# Fitting a nanobody to the helices and tail of a DUF4224 protein

The DUF4224 domain-containing protein from Comamonadaceae posed a mixed chemical problem. Its site combined helices bearing both nonpolar and polar side chains with a long tail containing arginines, prolines and exposed backbone groups. A binder covering such a surface has to bury the greasy parts without stranding the polar ones. The structures and outcomes here are all model predictions, and experiments might show different effects.

Target sequence: MDITLSAAELFAITGYQRPGDQLAELHLQGFHRARRSRVTGQVILERAHYDAICAGARSVNVPRLRPSLRAVA

Starting nanobody: EVQLVESGGGLVQPGGSLRLSCAASGFRNFRGLWIGWVRRAPGKGEELVARLAILSDWTSYADSVKGRFTISADISKNTAYLQMNSLRVEDTAVYYCARTYYDWRSGSYGILYWGQGTLVTVSS

The two are predicted to dock like this:
């Protein structure tokens, strides 16, 4: 099991190849610790963070949603 | 333009089954999405009944539907499903497919997009 998500996994999650676009999409989805490497410029998303956010979304109580009243186009 | 289009709703007797479909289009990242099913019963607020992180295959269910409902996805068809078994009168609602996200600041779920809904009526 890799410590960080692969390039293929990041592309699958975000639909983008450019790191800046990837990072913006990851932050939108709630992966607040996603960042870019200062050395390579590539997005770093730790698998433990990804799993914790996914598991956190399964929290002990499923919260009520407050969906937008506007229809999705 | 992104779209989520629900189908499969209808009239069913208590104890019956239905399978709802959610056809997604326009997303560049379908397999990276978090898809949820939200229902709105008459006179009640919205309830997230099931959610799937498609890539990781993580699921979660409201206590009211655990053991009766199953969420899944077929990535090749860009479609998510909700299999509803052992239906009860209180399951009567409009069911919406939604793209969800996790709000880490509040620890709650949010909706980025949702569809038009499909009506499920459970009555004898």
């Amino acid at each position: 099991m890799d410590i960080t998500l692969s390039a293929a996994e990041l592309f699958a999650i975000t639909g983008y190849q450019r790191p800046g676009d990837q990072l913006a999409e990851l932050h939108l989805q709630g992966f607040h610790r996603a960042r870019r490497s200062r050395v390579t410029g590539q997005v770093i998303l730790e698998r433990a963070h990804y799993d914790a956010i996914c598991a956190g979304a399964r929290s002990v109580n499923v919260p009520r949603l407050r969906p937008s009243l506007r229809a999705v186009a | 333009e992104v779209q989520l289009v629900e189908s499969g709703g209808g009239l069913v007797q208590p104890g019956g089954s239905l399978r709802l479909s959610c056809a997604a289009s326009g997303f560049r990242n379908f397999r990276g999405l978090w898809i949820g099913w939200v229902r709105r019963a008459p006179g009640k607020g919205e309830e997230l009944v099931a959610r799937l992180a498609i890539l990781s295959d993580w699921t979660s269910y409201a206590d009211s539907v655990k053991g009766r409902f199953t969420i899944s996805a077929d990535i090749s068809k860009n479609t998510a499903y909700l299999q509803m078994n052992s239906l009860r009168v209180e399951d009567t609602a409009v069911y919406y497919c939604a793209r969800t996200y996790y709000d880490w600041r509040s620890g709650s779920y949010g909706i980025l997009y949702w569809g038009q809904g499909t009506l499920v009526t459970v009555s004898s």

Residues are numbered sequentially along each chain, without an antibody numbering scheme. Each round mutated the current lead, the best nanobody so far, and was judged against it.

## Loop contacts with the helices and tail

Round 1 combined R28K+Y109E. In CDR1, Arg28 had rested against target Gly15 and Tyr16 and hydrogen-bonded to the Gly15 backbone. In CDR3, Tyr109 had touched target Ala57 and Pro63 and bonded to the Ala57 backbone. The pair was predicted to destabilize the complex. No reliable pose emerged, so the contacts offered no explanation and neither mutation could be singled out.

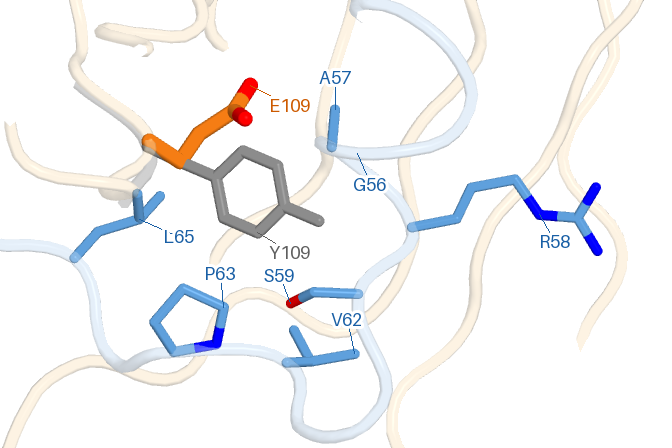
Y109E is overlaid on the earlier pose near target Ala57 and Pro63, with the old side chain gray, the new one orange and target residues blue. In every panel, a dashed line is a polar contact in that particular model; the text goes by what most predictions agree on, which may be fewer bonds.

Round 2, R28P+W58I, changed the same arginine along with CDR2's Trp58, which had covered target Cys54 and Ala55. Predicted stability was essentially unchanged, and the lead stayed. Pro28 still met target Tyr16 and Ile58 met Cys54, while a backbone bond between binder Gly32 and target Ala12 disappeared. Neither large side chain seemed indispensable, although opposing effects could have cancelled.

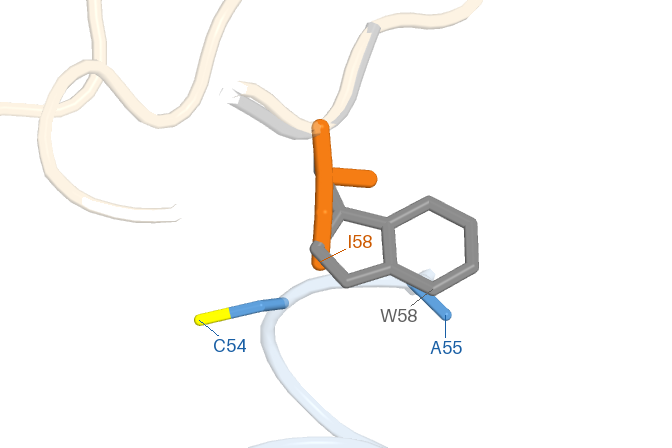
W58I is shown beside target Cys54 and Ala55, with the old binder overlaid on the new pose.

Round 3 replaced two serines through S56A+S108L. Ser56 in CDR2 had only grazed target Tyr50 and Cys54, and Ser108 in CDR3 had touched target Pro63. These mutations were predicted to stabilize the complex, giving a new lead.

Ala56 settled against target Cys54, and Leu108 lay along target Arg64 and Arg66. Binder Asp103 gained a salt bridge to Arg66 and binder Tyr109 a backbone bond to Arg64, although the binder's Gly32 bond was lost. Arginine has a nonpolar stem that leucine can pack against, which may have helped, but the credit belonged to the pair.

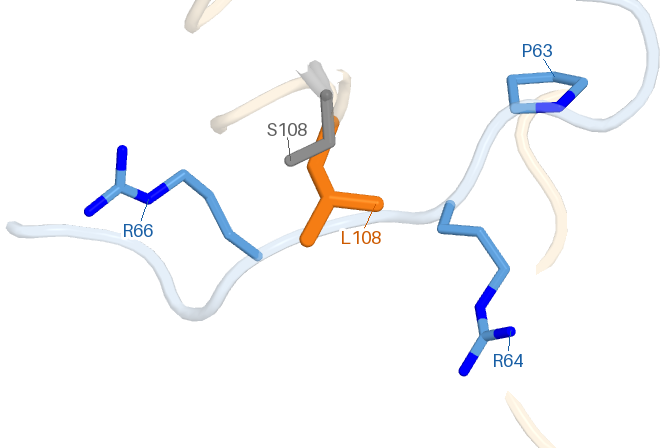
S108L is shown with target Pro63, Arg64 and Arg66.

Round 4, R28W+L108Y, put aromatic rings where Arg28 had met target Gly15 and Tyr16 and where Leu108 had met the tail arginines. A large destabilization was predicted. The variant could not be placed with confidence, so crowding by the rings remained only a guess.

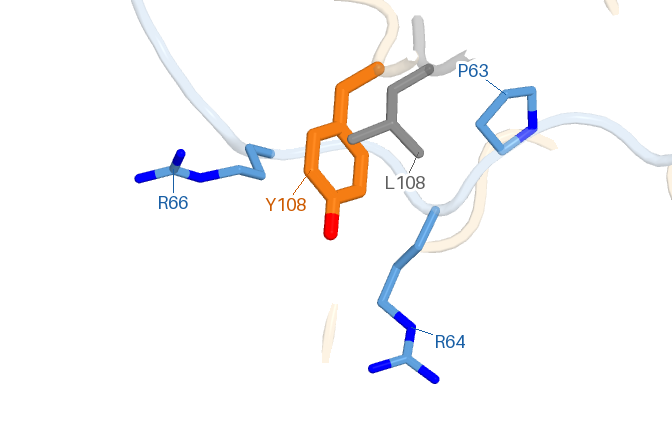
L108Y is shown near target Pro63, Arg64 and Arg66.

## Around the target's Gln29 and Cys54

Round 5 made W34Y in CDR1, where tryptophan had spanned target Phe31, Ile53 and Cys54. This was predicted to destabilize the complex strongly. Tyr34 retained only Cys54, and CDR3 lost some contact with the tail. The smaller ring probably surrendered packing without supplying a new interaction in return.

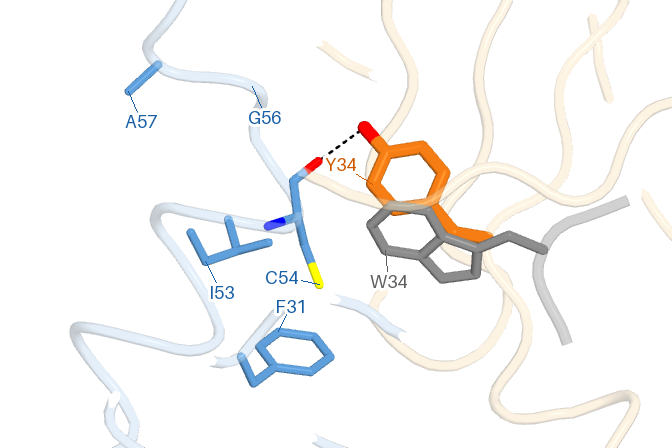
W34Y is shown with target Phe31, Ile53 and Cys54.

Round 6 tried L55M+A56S+L108T. Leu55 in CDR2 had touched target Ile13, Ala56 target Cys54, and Leu108 target Arg64 and Arg66. The modelled complex was sharply destabilized. Met55 reached target Ala12, Ile13 and Tyr50, but Ser56 made only glancing contact, and Thr108 moved to target Asn61 and Pro63. Binder Tyr109 lost its backbone bond to Arg64. Undoing the gains of round 3 plausibly outweighed methionine's wider reach.

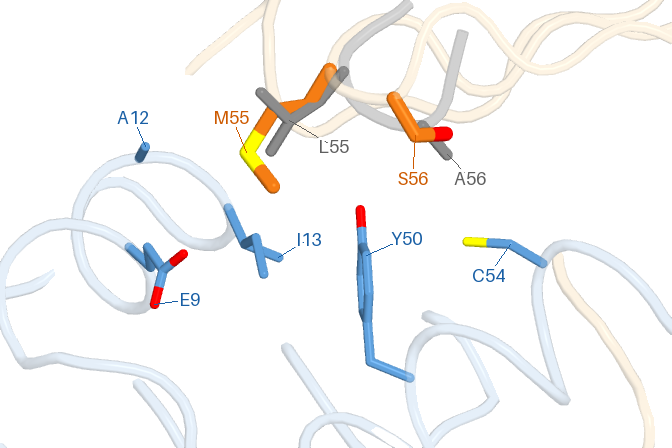
L55M+A56S is shown among target Ala12, Ile13, Tyr50 and Cys54.

Round 7, Y101L+W104Q, removed CDR3 rings that had rested on target Gln29 and His32, respectively. The combination was predicted to destabilize the complex greatly. Lost aromatic packing was a possible cause, but there was no dependable pose in which to check it.

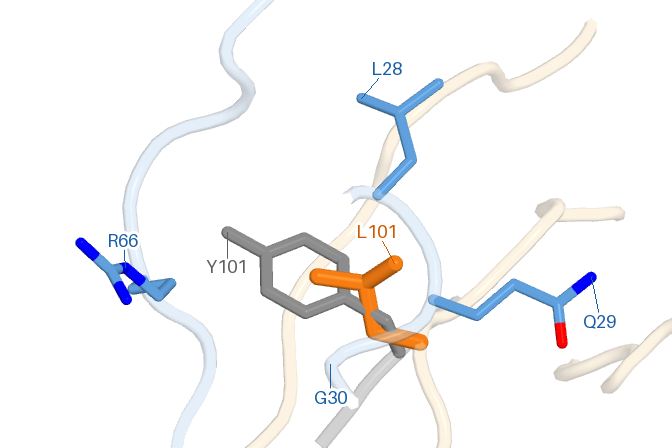
Y101L is overlaid on the earlier pose near target Leu28, Gln29 and Arg66.

Round 8 tested R105S at a CDR3 position with no persistent target contact. The predicted effect was neutral, and the mutation was not kept. Serine made no steady contact either, suggesting that this side chain contributed little.

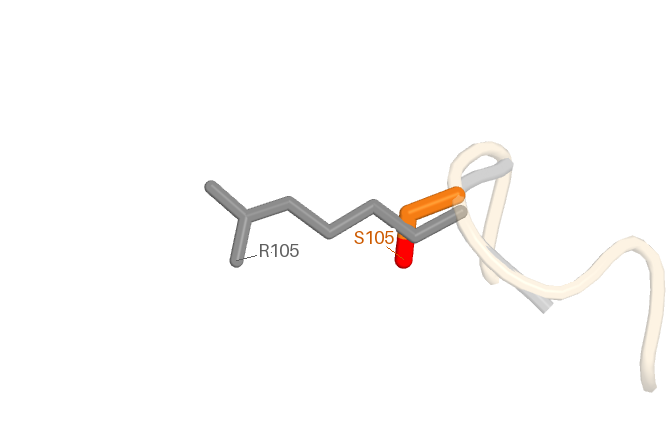
R105S is shown with no target residue close enough to draw.

Round 9 brought together R31I+W34Q+Y101M. Arg31 in CDR1 had touched target Ala12, Trp34 the target's Phe31, Ile53 and Cys54 patch, and Tyr101 target Gln29. The trio was predicted to stabilize the complex and was carried forward.

Ile31 and Met101 kept their predecessors' partners, whereas Gln34 hydrogen-bonded to the target's Gln29 backbone. Binder Tyr102 gained a bond to the target's Gly56 backbone, and framework Trp114 reached target Ala71. Unlike tyrosine at position 34, glutamine may have repaid lost packing with a polar bond, though its effect was not isolated.

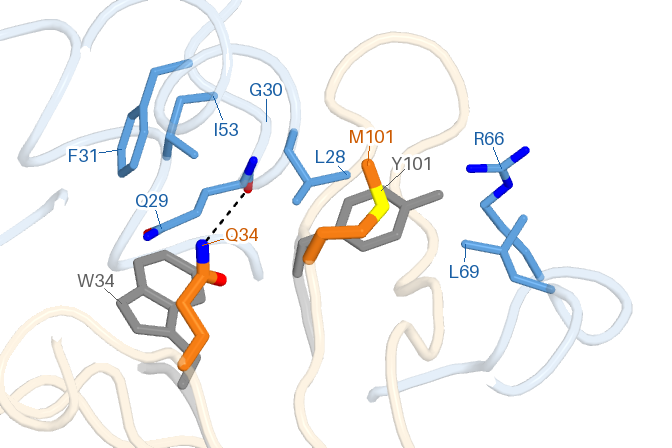
W34Q+Y101M is shown with target Gln29, Phe31 and Ile53.

## CDR2 along the helix before the tail

Round 10 introduced A56F, enlarging an alanine that by then touched target Tyr50 and Cys54. The modelled complex was neither stabilized nor destabilized appreciably, so alanine stayed. Phe56 met target Glu9 and Tyr50, and binder Trp58 reached target Asp51, but framework Val38 and Leu48 let go of target Leu65. Gains and losses apparently balanced.

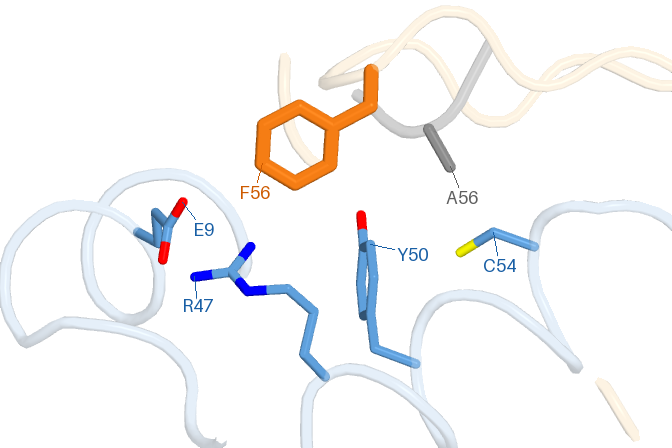
A56F is shown with target Glu9, Tyr50 and Cys54.

Round 11 made W58Y. The tryptophan had lain against target Cys54 and Ala55 and bonded to the Ala55 backbone. The mutation was predicted to stabilize the complex and joined the current lead. Tyr58 contacted target Asp51, Cys54 and Ala55. Elsewhere, binder Arg51 reached target Pro63, and binder Tyr102 bonded to the backbone of target Arg58 and Ser59. A less bulky residue may have let the neighboring tail settle more closely.

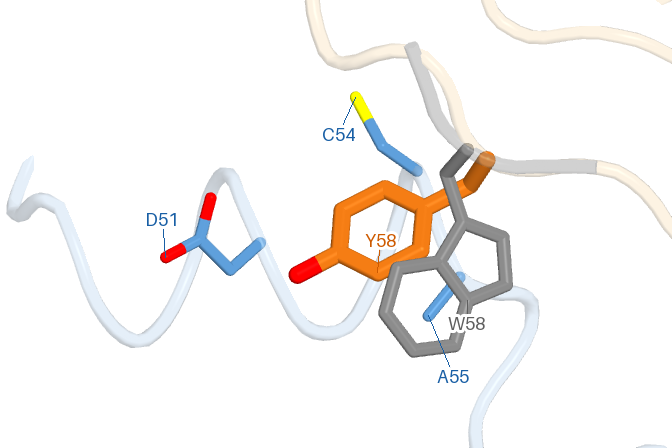
W58Y is shown against target Asp51, Cys54 and Ala55.

Round 12, Y58I, replaced that tyrosine on target Asp51, Cys54 and Ala55 with a branched side chain. Computed stability hardly moved, and the lead retained tyrosine. Ile58 kept the Cys54 and Ala55 contacts, implying that covering them mattered more than having a ring or reaching Asp51.

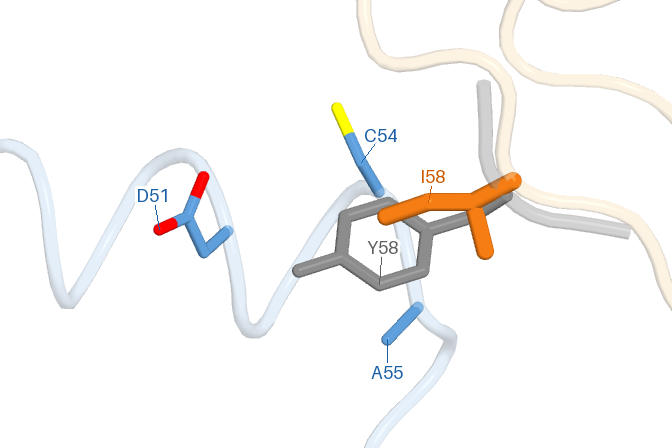
Y58I is shown against target Asp51, Cys54 and Ala55.

## Charged and polar contacts of CDR2 and CDR3

Round 13 paired R99H+L108K. Arg99 had formed a salt bridge with target Glu25, and Leu108 had lain along target Arg64, Leu65 and Arg66. The pair was predicted to destabilize the complex severely. The pose shifted, His99 merely brushed target Gln29, Lys108 found no lasting partner, and binder Gln34 lost its hydrogen bond. Histidine is shorter than arginine and mostly neutral, while lysine brought positive charge toward a positive tail, so either could have been responsible.

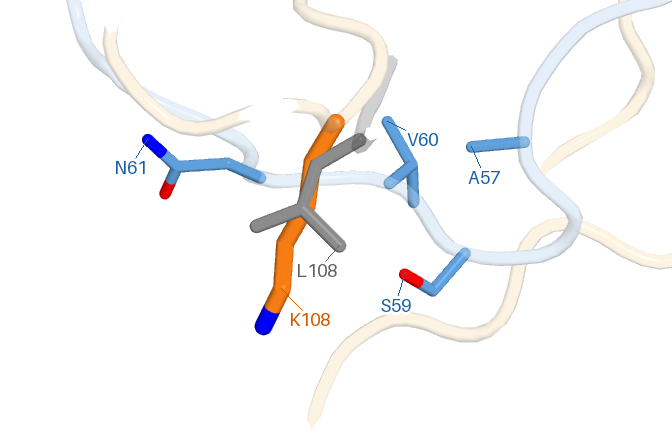
L108K is shown near target Ala57, Ser59, Val60 and Asn61, with the old binder overlaid on the new pose.

Round 14 restored a starting residue through M101Y, where methionine had touched target Gln29. Predicted stability remained level, and methionine was kept. Tyr101 still met Gln29 and hydrogen-bonded to target Arg66, while binder Asp103 lost its packing on that arginine. This suggested that the gain in round 9 owed more to the CDR1 mutations.

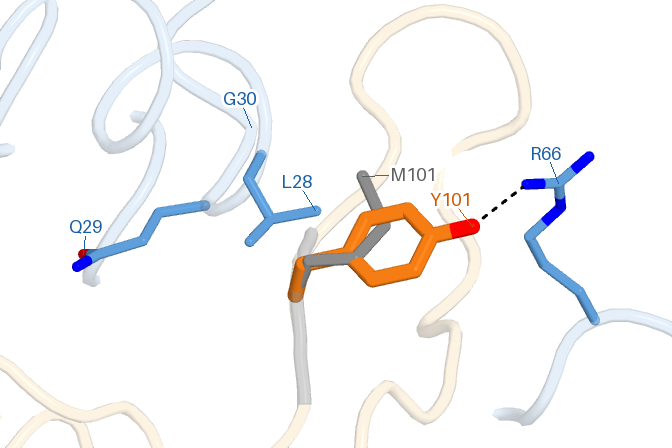
M101Y is shown with target Gln29 and Arg66.

Round 15 tested R51L in CDR2. The arginine had bonded to the target's Cys54 backbone and leaned on its Pro63. The prediction was a strongly destabilized complex. Leu51 made no sustained contact, binder Tyr102 lost its bonds to target Arg58 and Ser59, and binder Trp104 left target Ala57. Arginine's reach and hydrogen-bond donors probably helped hold helix and tail together against the nanobody.

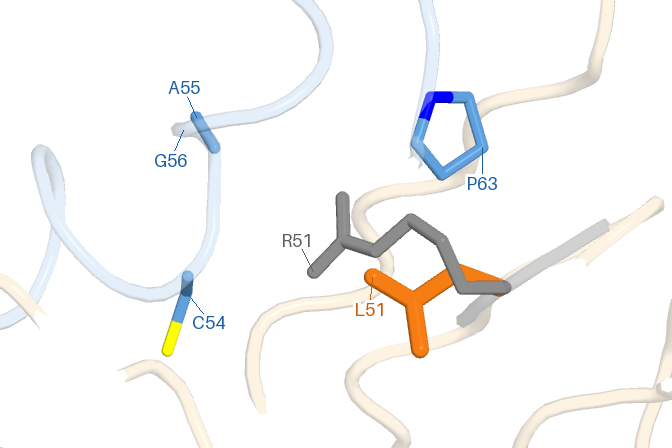
R51L is shown with target Cys54, Ala55, Gly56 and Pro63.

## CDR3 near the target's His32 and Leu28

Round 16 combined W104M+G107T. Trp104 had nestled among target His32, Ala52, Ile53, Ala57 and Arg58, with its backbone bonded to Arg58, while Gly107 had skimmed target Arg58 and Ser59. Together the mutations were predicted to destabilize the complex greatly. Without a trustworthy pose, loss of the broad ring could not be distinguished from loss of glycine's flexibility.

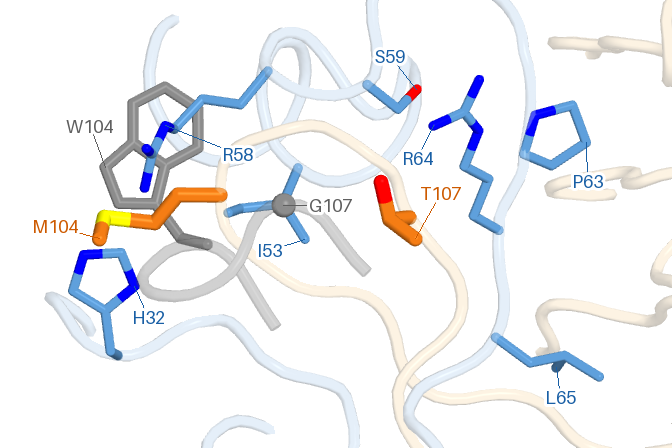
W104M+G107T is overlaid on the earlier pose near target His32, Ile53, Arg58 and Ser59.

Round 17, L112A, shortened a side chain that had touched target Leu28. This heavily destabilized the modelled complex. Ala112 no longer held any steady contact, and binder Leu108 lost target Leu65. Binder Met101 picked up Leu28, but apparently could not replace the packing of leucine against leucine.

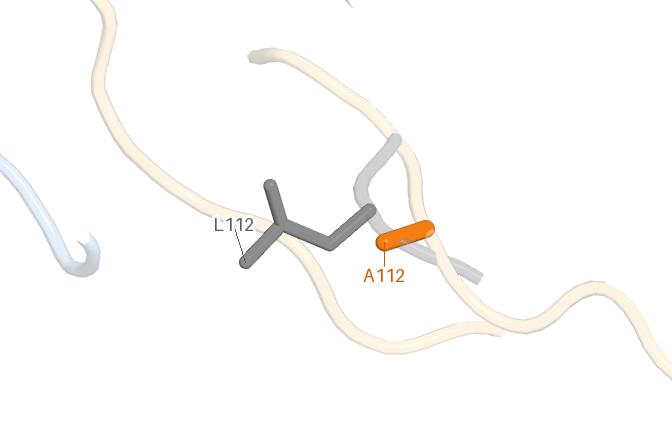
L112A is shown with the old binder overlaid on the new pose and no target residue close enough to draw.

Round 18 applied M101Y+W104Y+L112N to the residues facing target Gln29, the patch around His32, and Leu28. A large destabilization was predicted. Tyr101 kept Gln29, Tyr104 retained only His32, and Asn112 scarcely reached Leu28. Hydrogen bonds to target Arg58 and Ser59 also vanished. Since M101Y alone had been neutral, lost packing at 104, 112 or both was the likelier cause.

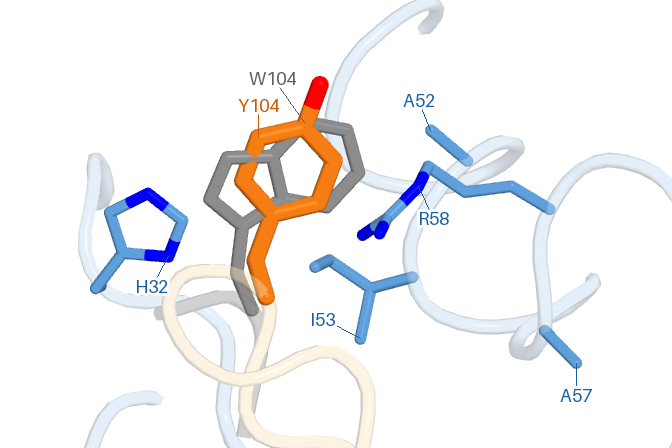
W104Y is shown among target His32, Ala52, Ile53, Ala57 and Arg58.

Round 19 made L112P, again replacing the leucine beside target Leu28. Proline was predicted to destabilize the complex strongly. Like alanine, it had no steady target contact, and binder Met101 took up Leu28. The shared pattern pointed to missing nonpolar reach, although proline may also have strained the loop.

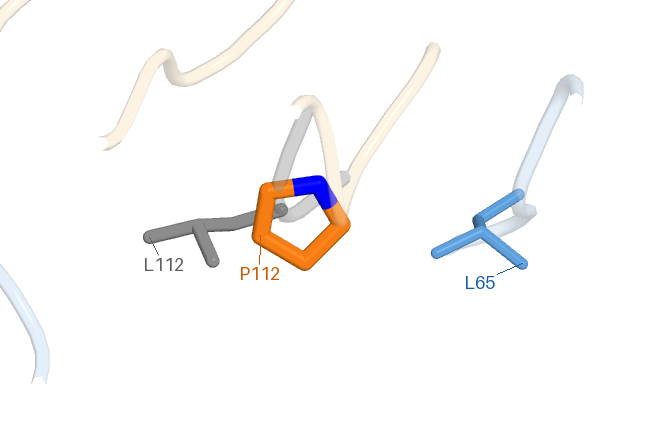
L112P is shown near target Leu65, with the old binder overlaid on the new pose.

## The interface as a whole

The best design was the lead from round 11, carrying R31I+W34Q+S56A+W58Y+Y101M+S108L. Its complex was predicted to be far more stable than the starting one, with a confidently modelled interface.

Final nanobody: EVQLVESGGGLVQPGGSLRLSCAASGFRNFIGLQIGWVRRAPGKGEELVARLAILADYTSYADSVKGRFTISADISKNTAYLQMNSLRVEDTAVYYCARTMYDWRSGLYGILYWGQGTLVTVSS

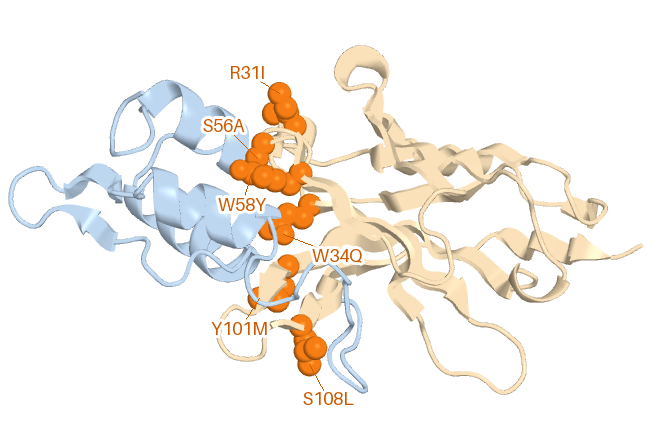
The final complex is shown with the target pale blue, the binder pale orange and side chains that differ from the start as orange spheres.

The predictions most clearly favored a long hydrogen-bond donor at binder position 51, reaching the target's Cys54 backbone, and leucine at 112 against target Leu28. Combined mutations gave less direct support to Trp104 between target His32 and Arg58, Arg99 opposite target Glu25, and Leu108 along the tail arginines. Binder Gln34, Tyr102 and Tyr109 bonded to target backbone, while Asp103 paired with target Arg66.

There was more freedom at binder position 56, which accepted alanine or phenylalanine, at 58, which suited tyrosine or isoleucine, and at 101, which took methionine or tyrosine. The predictions argued against tyrosine at 34, leucine at 51 and short side chains at 112 and, more tentatively, against shrinking Trp104 or making 108 polar or positive. Overall, they favored a binder that covered the helices' nonpolar patches while offering hydrogen bonds to the tail's backbone.